# Side-chain replacements in a minibinder against a DUF4157 domain-containing protein

The target, a DUF4157 domain-containing protein from Actinomycetes: MVFRPVFRRNLESHEASIAREVFGDALDISALSLAEGGLLGSFGVARTLPRLVTFPKGVLTTPQHQARYERWLVHELTHAYQYQHGRSVLSLLPTAIAGFFAKGLYDYGGAEGLRGKTFGDFNTEQQANIVADYYYLSRYEPSRDLSAYEPYISHVRAGG

The starting binder, 63 residues long: QKVFIFFFFAFSYLLRLQKKYEKAVEDGDDDDDEDELEEELLEAVDKAVFYSFIAFFFYFFFP

Predicted complex (target, then binder):
Amino acid sequence: MVFRPVFRRNLESHEASIAREVFGDALDISALSLAEGGLLGSFGVARTLPRLVTFPKGVLTTPQHQARYERWLVHELTHAYQYQHGRSVLSLLPTAIAGFFAKGLYDYGGAEGLRGKTFGDFNTEQQANIVADYYYLSRYEPSRDLSAYEPYISHVRAGG
Amino acid sequence: QKVFIFFFFAFSYLLRLQKKYEKAVEDGDDDDDEDELEEELLEAVDKAVFYSFIAFFFYFFFP
């Protein structure tokens, strides 16, 4: 059905390793599924519900640029983390609408934007980009100074 | 006015589904029932966002 996922699976071992590397024990992945499709998936939109991360069709079932996929996965897993730590599903509608019209408003400003702030100072999409960028940079740019990100990642790993 | 009424009903529907999902998890329903409720919730969220965009488009471009 165009309104339901057309493919669904659990995290593979390498995906689980990424989740453990980034979130430690702060994200419970045992109940998570990855899926493709649905109505918004037909328009290239990924979205995450508390136990279900849904990508556009083809993202899981066809070859992808690995670094891009991994960053995207961490972004969506951060939404699962947010639900496990107090975010309401009811916030999805206004966030999705705002993101559809104004993606630039979710830019956290890179390492400079992080200085002097805390994780809670950023909205849910900025938070996901911070964590996804941390993973991407730590994995694919290992000489990069990530000191600006470390307080944010420590906050996430602490469940907080 | 139609956009605000749509958001109210979409929000109310999502709230009812969320409560149904939480009850199914609390009662220890099997994984198939939980998966079905999650997919129903996904469909509802997708529809709410999609129709909100359509309603917004018509409100601003075809008053």

The site had a greasy side and a basic side. Target L39, L40, F43 and the helical stretch from V89 to F101 offered hydrophobic surface, while target R4, R8, R47 and R51 supplied positive charge around P5, L49 and L52. The binder laid its second helix across both, acidic residues toward the arginines, and its first helix met target V89, L90 and I97. All structures and binding effects described here came from computation, not measurement.

1. The first design was E34T+D46E+F56H. Binder E34 had paired with target R51, and F56 had rested on target F101. Binder D46 had paired with target R47 and hydrogen-bonded to the backbone of target L39 and L40. The variant's predicted grip on the target loosened, and the starting design remained the running best. No reliable pose emerged, so the loss could not be traced to any one replacement.

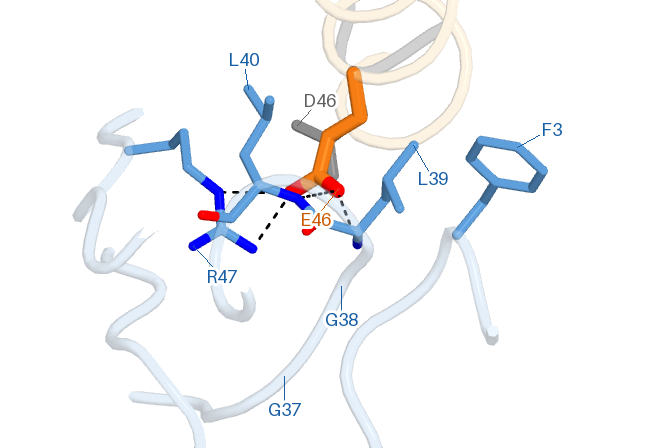
D46E near target L39, L40 and R47, with the old side chain gray, the new one orange and target residues blue. Each close-up shows one of several predicted models, with close polar atoms joined by dashes; a bond that most other predictions lack is treated as absent in the text.

2. In L15Y+L41F+L42H, three binder leucines changed. L15 had touched target L90, L41 target L49 and V89, and L42 target P5, R47, L49, L52 and T54. When these replacements entered the running best, predicted binding weakened. The binder could not be placed with confidence; three rings may have fitted poorly where leucines had sat.

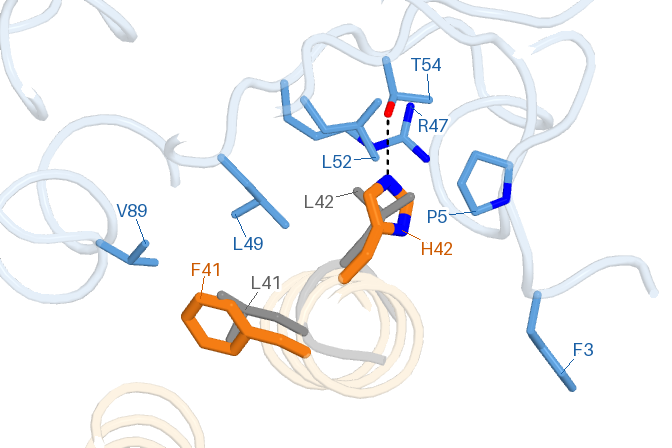
L42H and L41F with target P5, R47, L49, L52, T54 and V89.

3. Q18A+Y21F altered the first helix, where Q18 had lain against target V89 and Y21 had grazed target R51. The pair appeared beneficial to predicted binding and became the running best. A18 now met target L90, F21 packed against target P50 and R51, and binder E22 reached target V89, though the contacts of F11 with target L90 and V49 with target A96 lapsed. Shedding two polar groups may have let this helix settle against nonpolar surface.

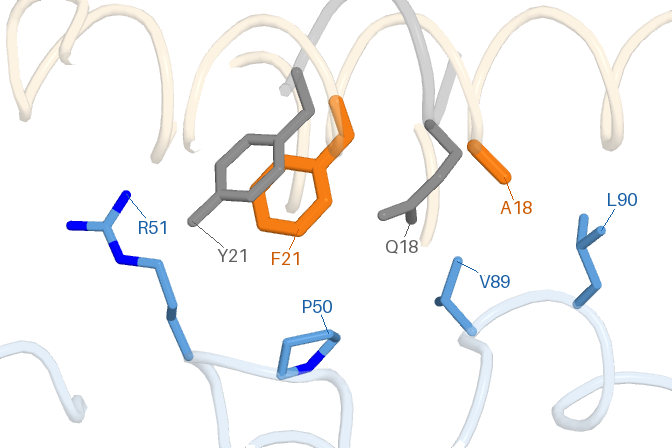
Q18A and Y21F with target P50, R51, V89 and L90.

4. E38L replaced a glutamate that had paired with target R8, packed against target L49, R51 and L52, and hydrogen-bonded to the R51 backbone. Under this replacement, computed affinity moved downward. Leucine kept only the packing on target R51, and binder D31 lost its salt bridge to that arginine. The position probably needed a polar tip, since leucine could not satisfy the target's backbone.

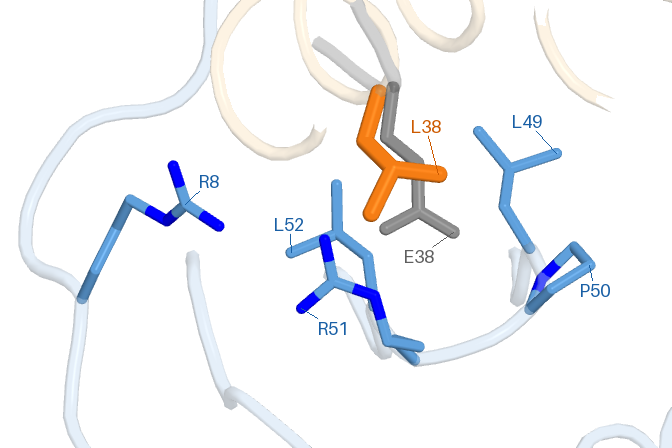
E38L with target R8, L49, R51 and L52.

5. E38W+E40Y changed the same glutamate along with binder E40, which had only brushed target R4. For this variant, binding was expected to be far weaker than the running best's. There was no dependable pose to inspect. Given the previous design, a bulky ring in place of E38 was the likelier cause, though the tyrosine could have contributed.

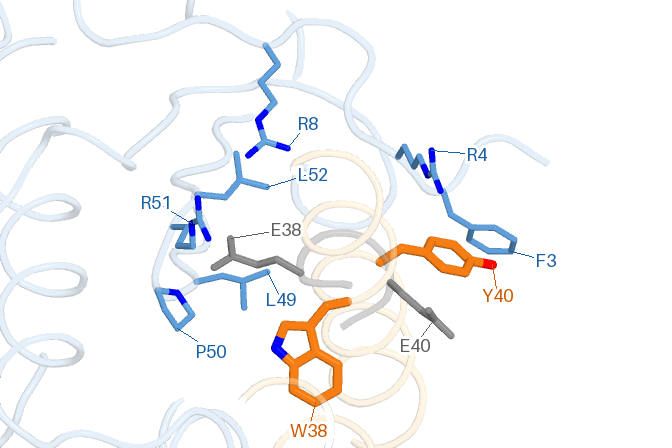
E38W and E40Y with target R4, R8, L49, R51 and L52.

6. L42I changed only the branching of a side chain that had nestled among target P5, R47, L49 and T54. Carrying it, the binder formed a weaker predicted interaction than the running best did. Its position on the target became uncertain. Isoleucine is just as greasy but branches nearer the backbone, which suggested that this pocket was sensitive to shape.

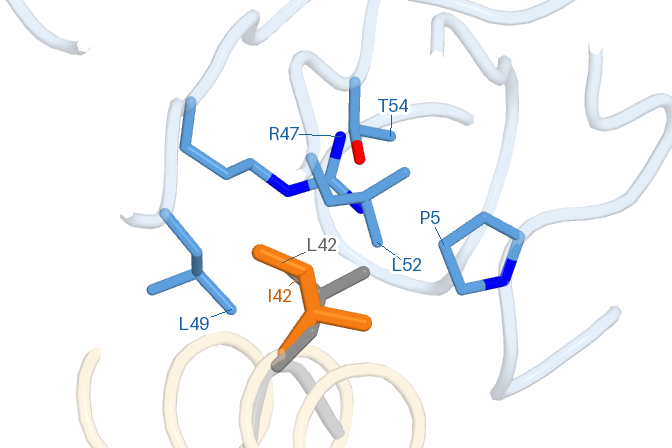
L42I with target P5, R47, L49 and T54.

7. F11A+L14I involved two binder residues facing target L93, F11 loosely and L14 in direct contact. The modelled grip tightened, and this design became the running best. A11 still only skimmed target L93, and I14 still packed there. Binder L41 gained target L92 and V49 regained target A96, while A48 lost target L93. Removing an underused ring may have let the helices reseat, but the contacts gave no clear explanation.

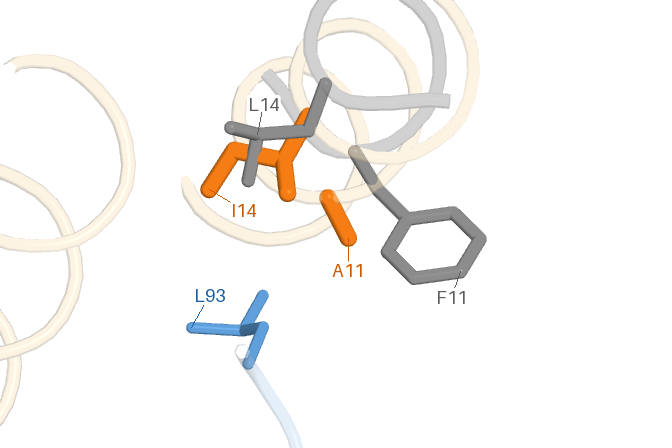
L14I and F11A with target L93.

8. Next came A18V+E34Q+D46W. By then A18 lay lightly against target V89 and L90, E34 still paired with target R51, and D46 held target L39, L40 and R47. With these introduced, predicted binding was greatly weakened. No trustworthy pose was found. Tryptophan could hardly have reproduced the polar bonds of a small aspartate, making D46W the main suspect among the three.

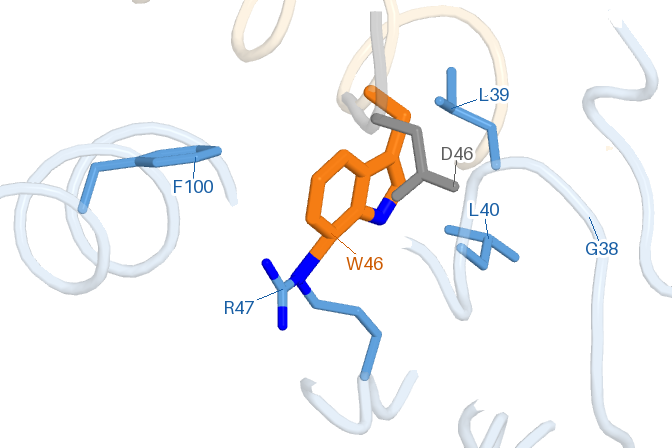
D46W with target G38, L39, L40 and R47.

9. E38N+S52F changed the glutamate that engaged target R8 and the R51 backbone, plus a serine just within reach of target I97 and F101. The pair appeared inconsequential for predicted binding and was not kept. N38 lost the salt bridge but retained the backbone hydrogen bond, while F52 packed on both target residues. Set beside E38L, this hinted that the hydrogen bond mattered more than the charge, although the new ring might have masked a loss.

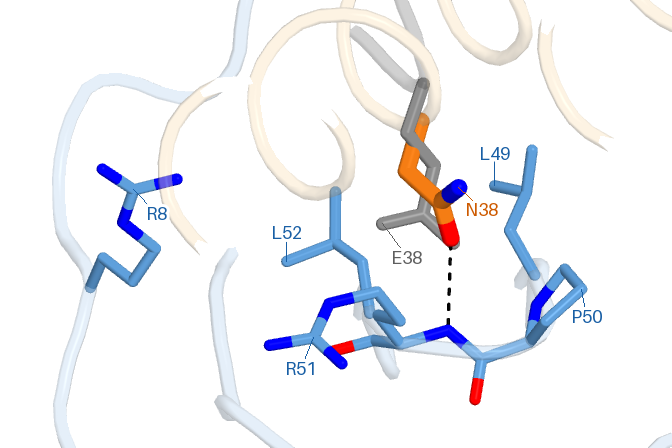
E38N with target R8, L49, R51 and L52.

10. L42F put a ring in place of the leucine touching target P5, R47 and L49. Under L42F, predicted affinity fell. The ring actually reached further, adding target R4, G38 and T54, but binder D46 stopped packing on target L39. As with isoleucine, fit seemed to be the issue: the larger side chain probably crowded the pocket and disturbed its neighbor.

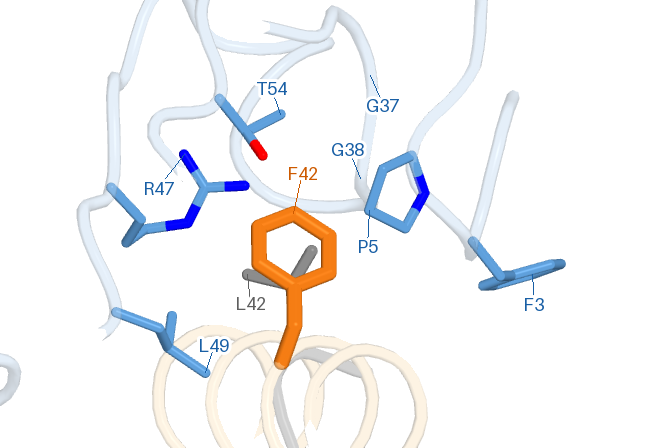
L42F with target P5, G38, R47, L49 and T54.

11. E34I removed the glutamate that had formed a salt bridge with target R51. Binding was expected to be stronger than the running best's, and the variant took its place. I34 packed against the same arginine, with no other contacts changing. Arginine has a nonpolar stem, and covering it may have been worth more than one ion pair in an already very acidic stretch of the binder.

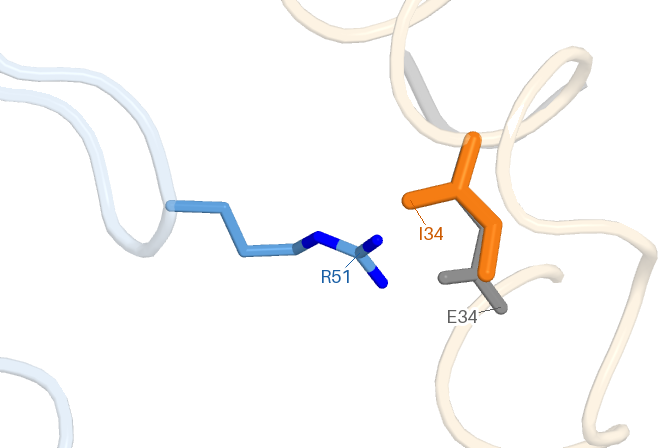
E34I with target R51.

12. E39D+D46E shortened one acid and lengthened another. Binder E39 had packed on target R4 and P5 and paired with R8; D46 had bound target R47 and the L39 and L40 backbone. Carrying both, the binder made a far weaker predicted interaction. D39 kept its salt bridge but lost its packing, and E46 lost target R47 and the hydrogen bond to L40. Binder D35 and E38 also let go of target R8. Net charge was unchanged, so side-chain reach probably mattered.

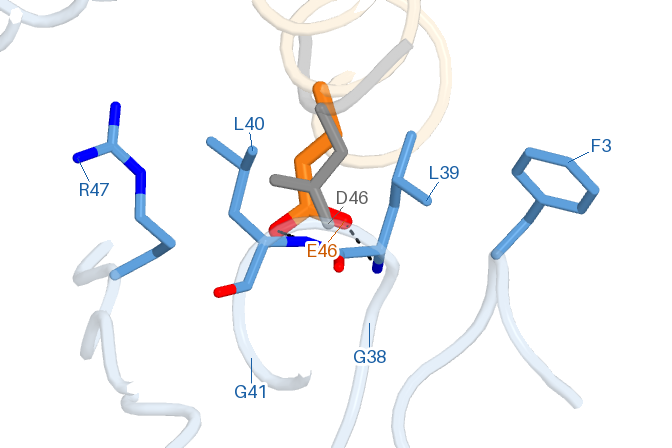
D46E with target G38, L39, L40 and R47.

13. E38D+L42F+F53N changed the residue bonded to the target R51 backbone, the leucine beside target P5, R47 and L49, and a ring resting on target F100. The predicted grip loosened sharply. No pose could be trusted. L42F had already been unfavorable alone, and the larger drop suggested a further cost from one or both of its companions.

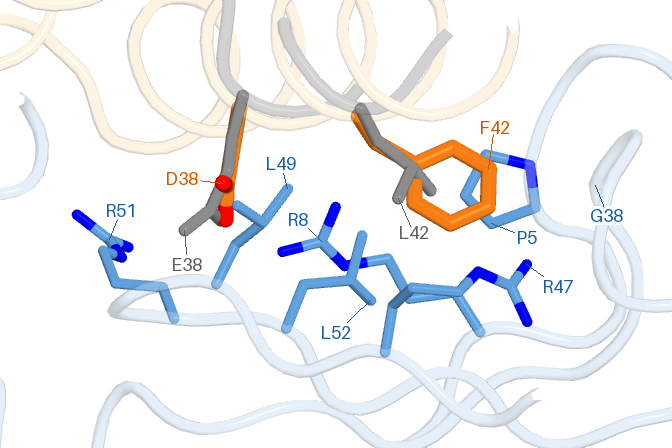
L42F and E38D with target P5, R8, R47, L49, R51 and L52.

14. In L42Q+E43R+K47P, the same leucine changed together with E43, which had paired with target R4, and K47, which had touched target F3. When the three were introduced, modelled binding weakened. Q42 touched only target L49 and T54, R43 brought positive charge close to target R4, and P47 lost target F3. Binder E36 also lost its bridge to target R4. Poorer packing, repulsion and a proline within a helix were all plausible causes.

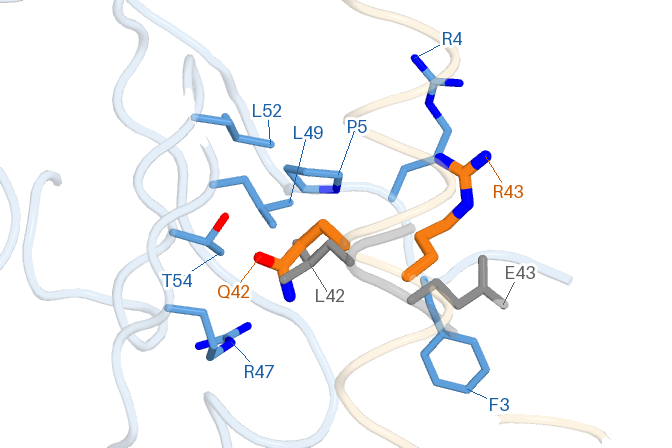
L42Q and E43R with target F3, R4, P5, R47, L49 and T54.

15. E40Q+F53I altered a glutamate on the fringe of target R4 and the ring lying on target F100. The pair appeared to make little difference to predicted binding and was set aside. Q40 stayed marginal, and I53 still packed on target F100, suggesting that this contact did not require an aromatic side chain.

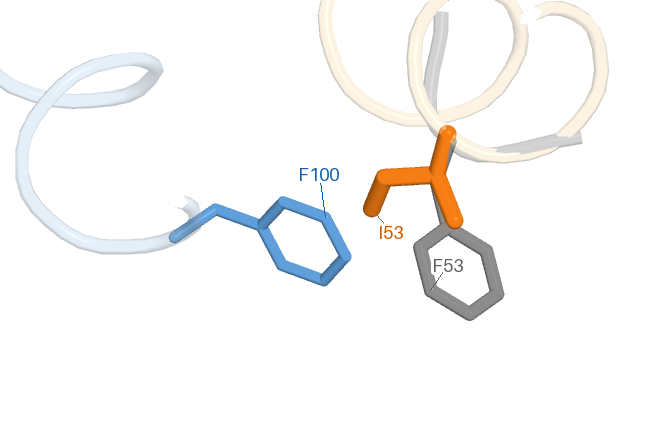
F53I with target F100.

16. I14R+A48K+F53W followed. Binder I14 had packed on target L93, A48 had grazed it, and F53 had met target F100. Computed affinity hardly moved, and the running best stayed. R14 largely left target L93, K48 hydrogen-bonded to that residue's backbone, and W53 turned to target L40 and F43. Binder L15 picked up target L93, while D46 lost its hydrogen bonds to the target backbone. Gains and losses may have cancelled.

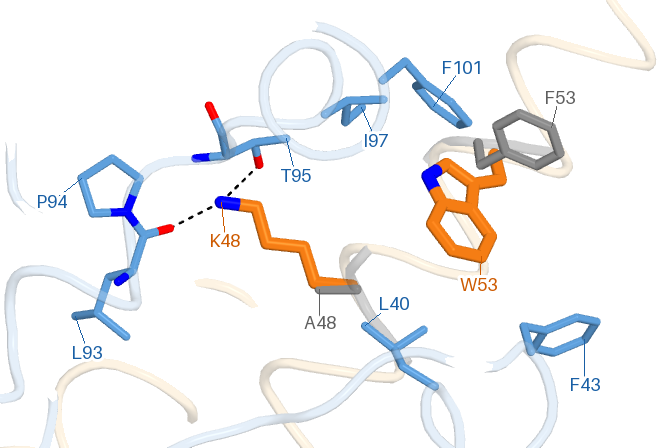
F53W and A48K with target L40, F43, L93 and I97.

17. F61Y added a hydroxyl near the binder's C terminus, at a residue with no lasting target contact. We would have expected binding on par with the running best's from the computed result, and the replacement was not kept. Y61 likewise stayed clear of the target, which probably explained the indifference.

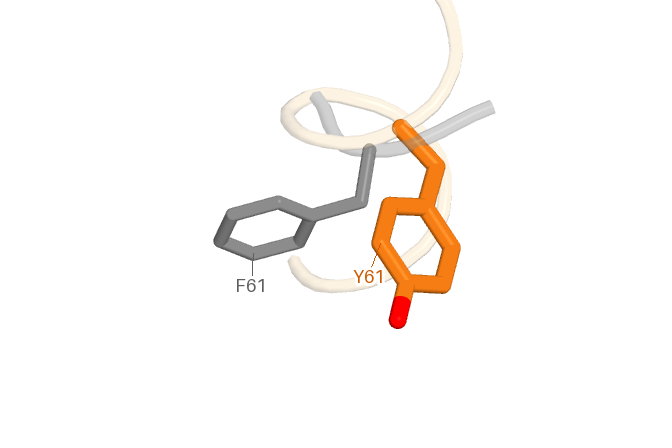
F61Y, with no target residue near enough to be drawn.

18. In F8L+I14F+E40Q, F8 had lacked any persistent target contact, I14 had packed on target L93, and E40 had skimmed target R4. Carrying these replacements, the binder formed a stronger predicted interaction and became the running best. L8 and Q40 remained peripheral, while F14 spanned target L92 and L93. Binder E22 gained a hydrogen bond to the target V89 backbone, L42 regained target T54 and V45 reached target L93, although E38 lost its bridge to target R8. Fuller coverage by F14 was the likeliest reason, but it was never tested alone.

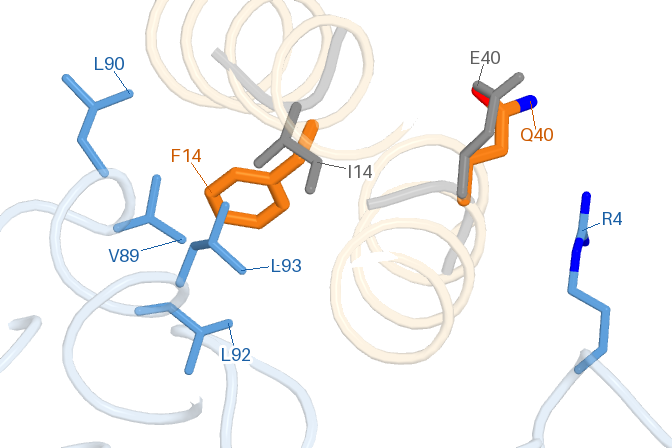
I14F and E40Q with target R4, V89, L90, L92 and L93.

That design was the best overall, with a confidently modelled interface and far stronger predicted binding than the start. It carried F8L+F11A+L14F+Q18A+Y21F+E34I+E40Q.

Its sequence: QKVFIFFLFAASYFLRLAKKFEKAVEDGDDDDDIDELEEQLLEAVDKAVFYSFIAFFFYFFFP

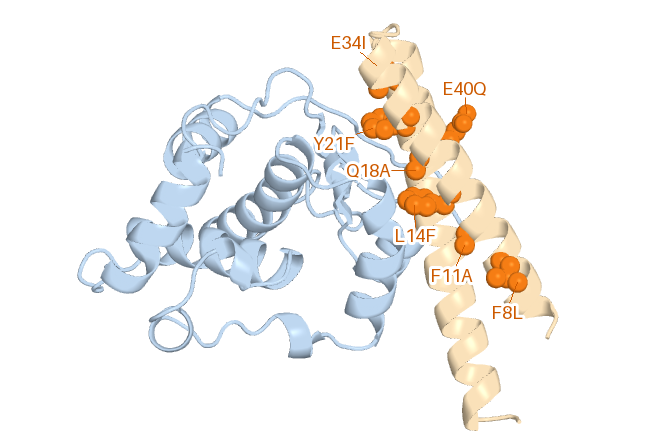
The whole final complex, with the target pale blue, the binder pale orange and side chains that differ from the start as orange spheres.

The predictions favored a second helix that fitted the target precisely. At binder position 42 they favored leucine, among target P5, R47, L49 and T54; both isoleucine and phenylalanine cost predicted affinity. Position 38 seemed to need a polar group able to bond to the target R51 backbone, such as glutamate or perhaps asparagine. Aspartate at 46 bridged target R47 and the L39 and L40 backbone, and every design replacing it fared worse, though always with other changes present. Acids at binder 35, 36, 39 and 43 complemented target R4 and R8, whereas isoleucine at 34 was preferred to glutamate against target R51.

On the greasy side, the favored design used V45, V49, F50, F53 and F56 to cover the target's helices, with some latitude at binder position 53. Its first helix had small residues at 11 and 18 and phenylalanines at 14 and 21, facing target L92 and L93 and target P50 respectively, all adopted in combinations. The predictions argued against reshaping L42, putting hydrophobic bulk at 38, changing the lengths of the acids at 39 and 46 together, and, less certainly, bringing positive charge up to target R4.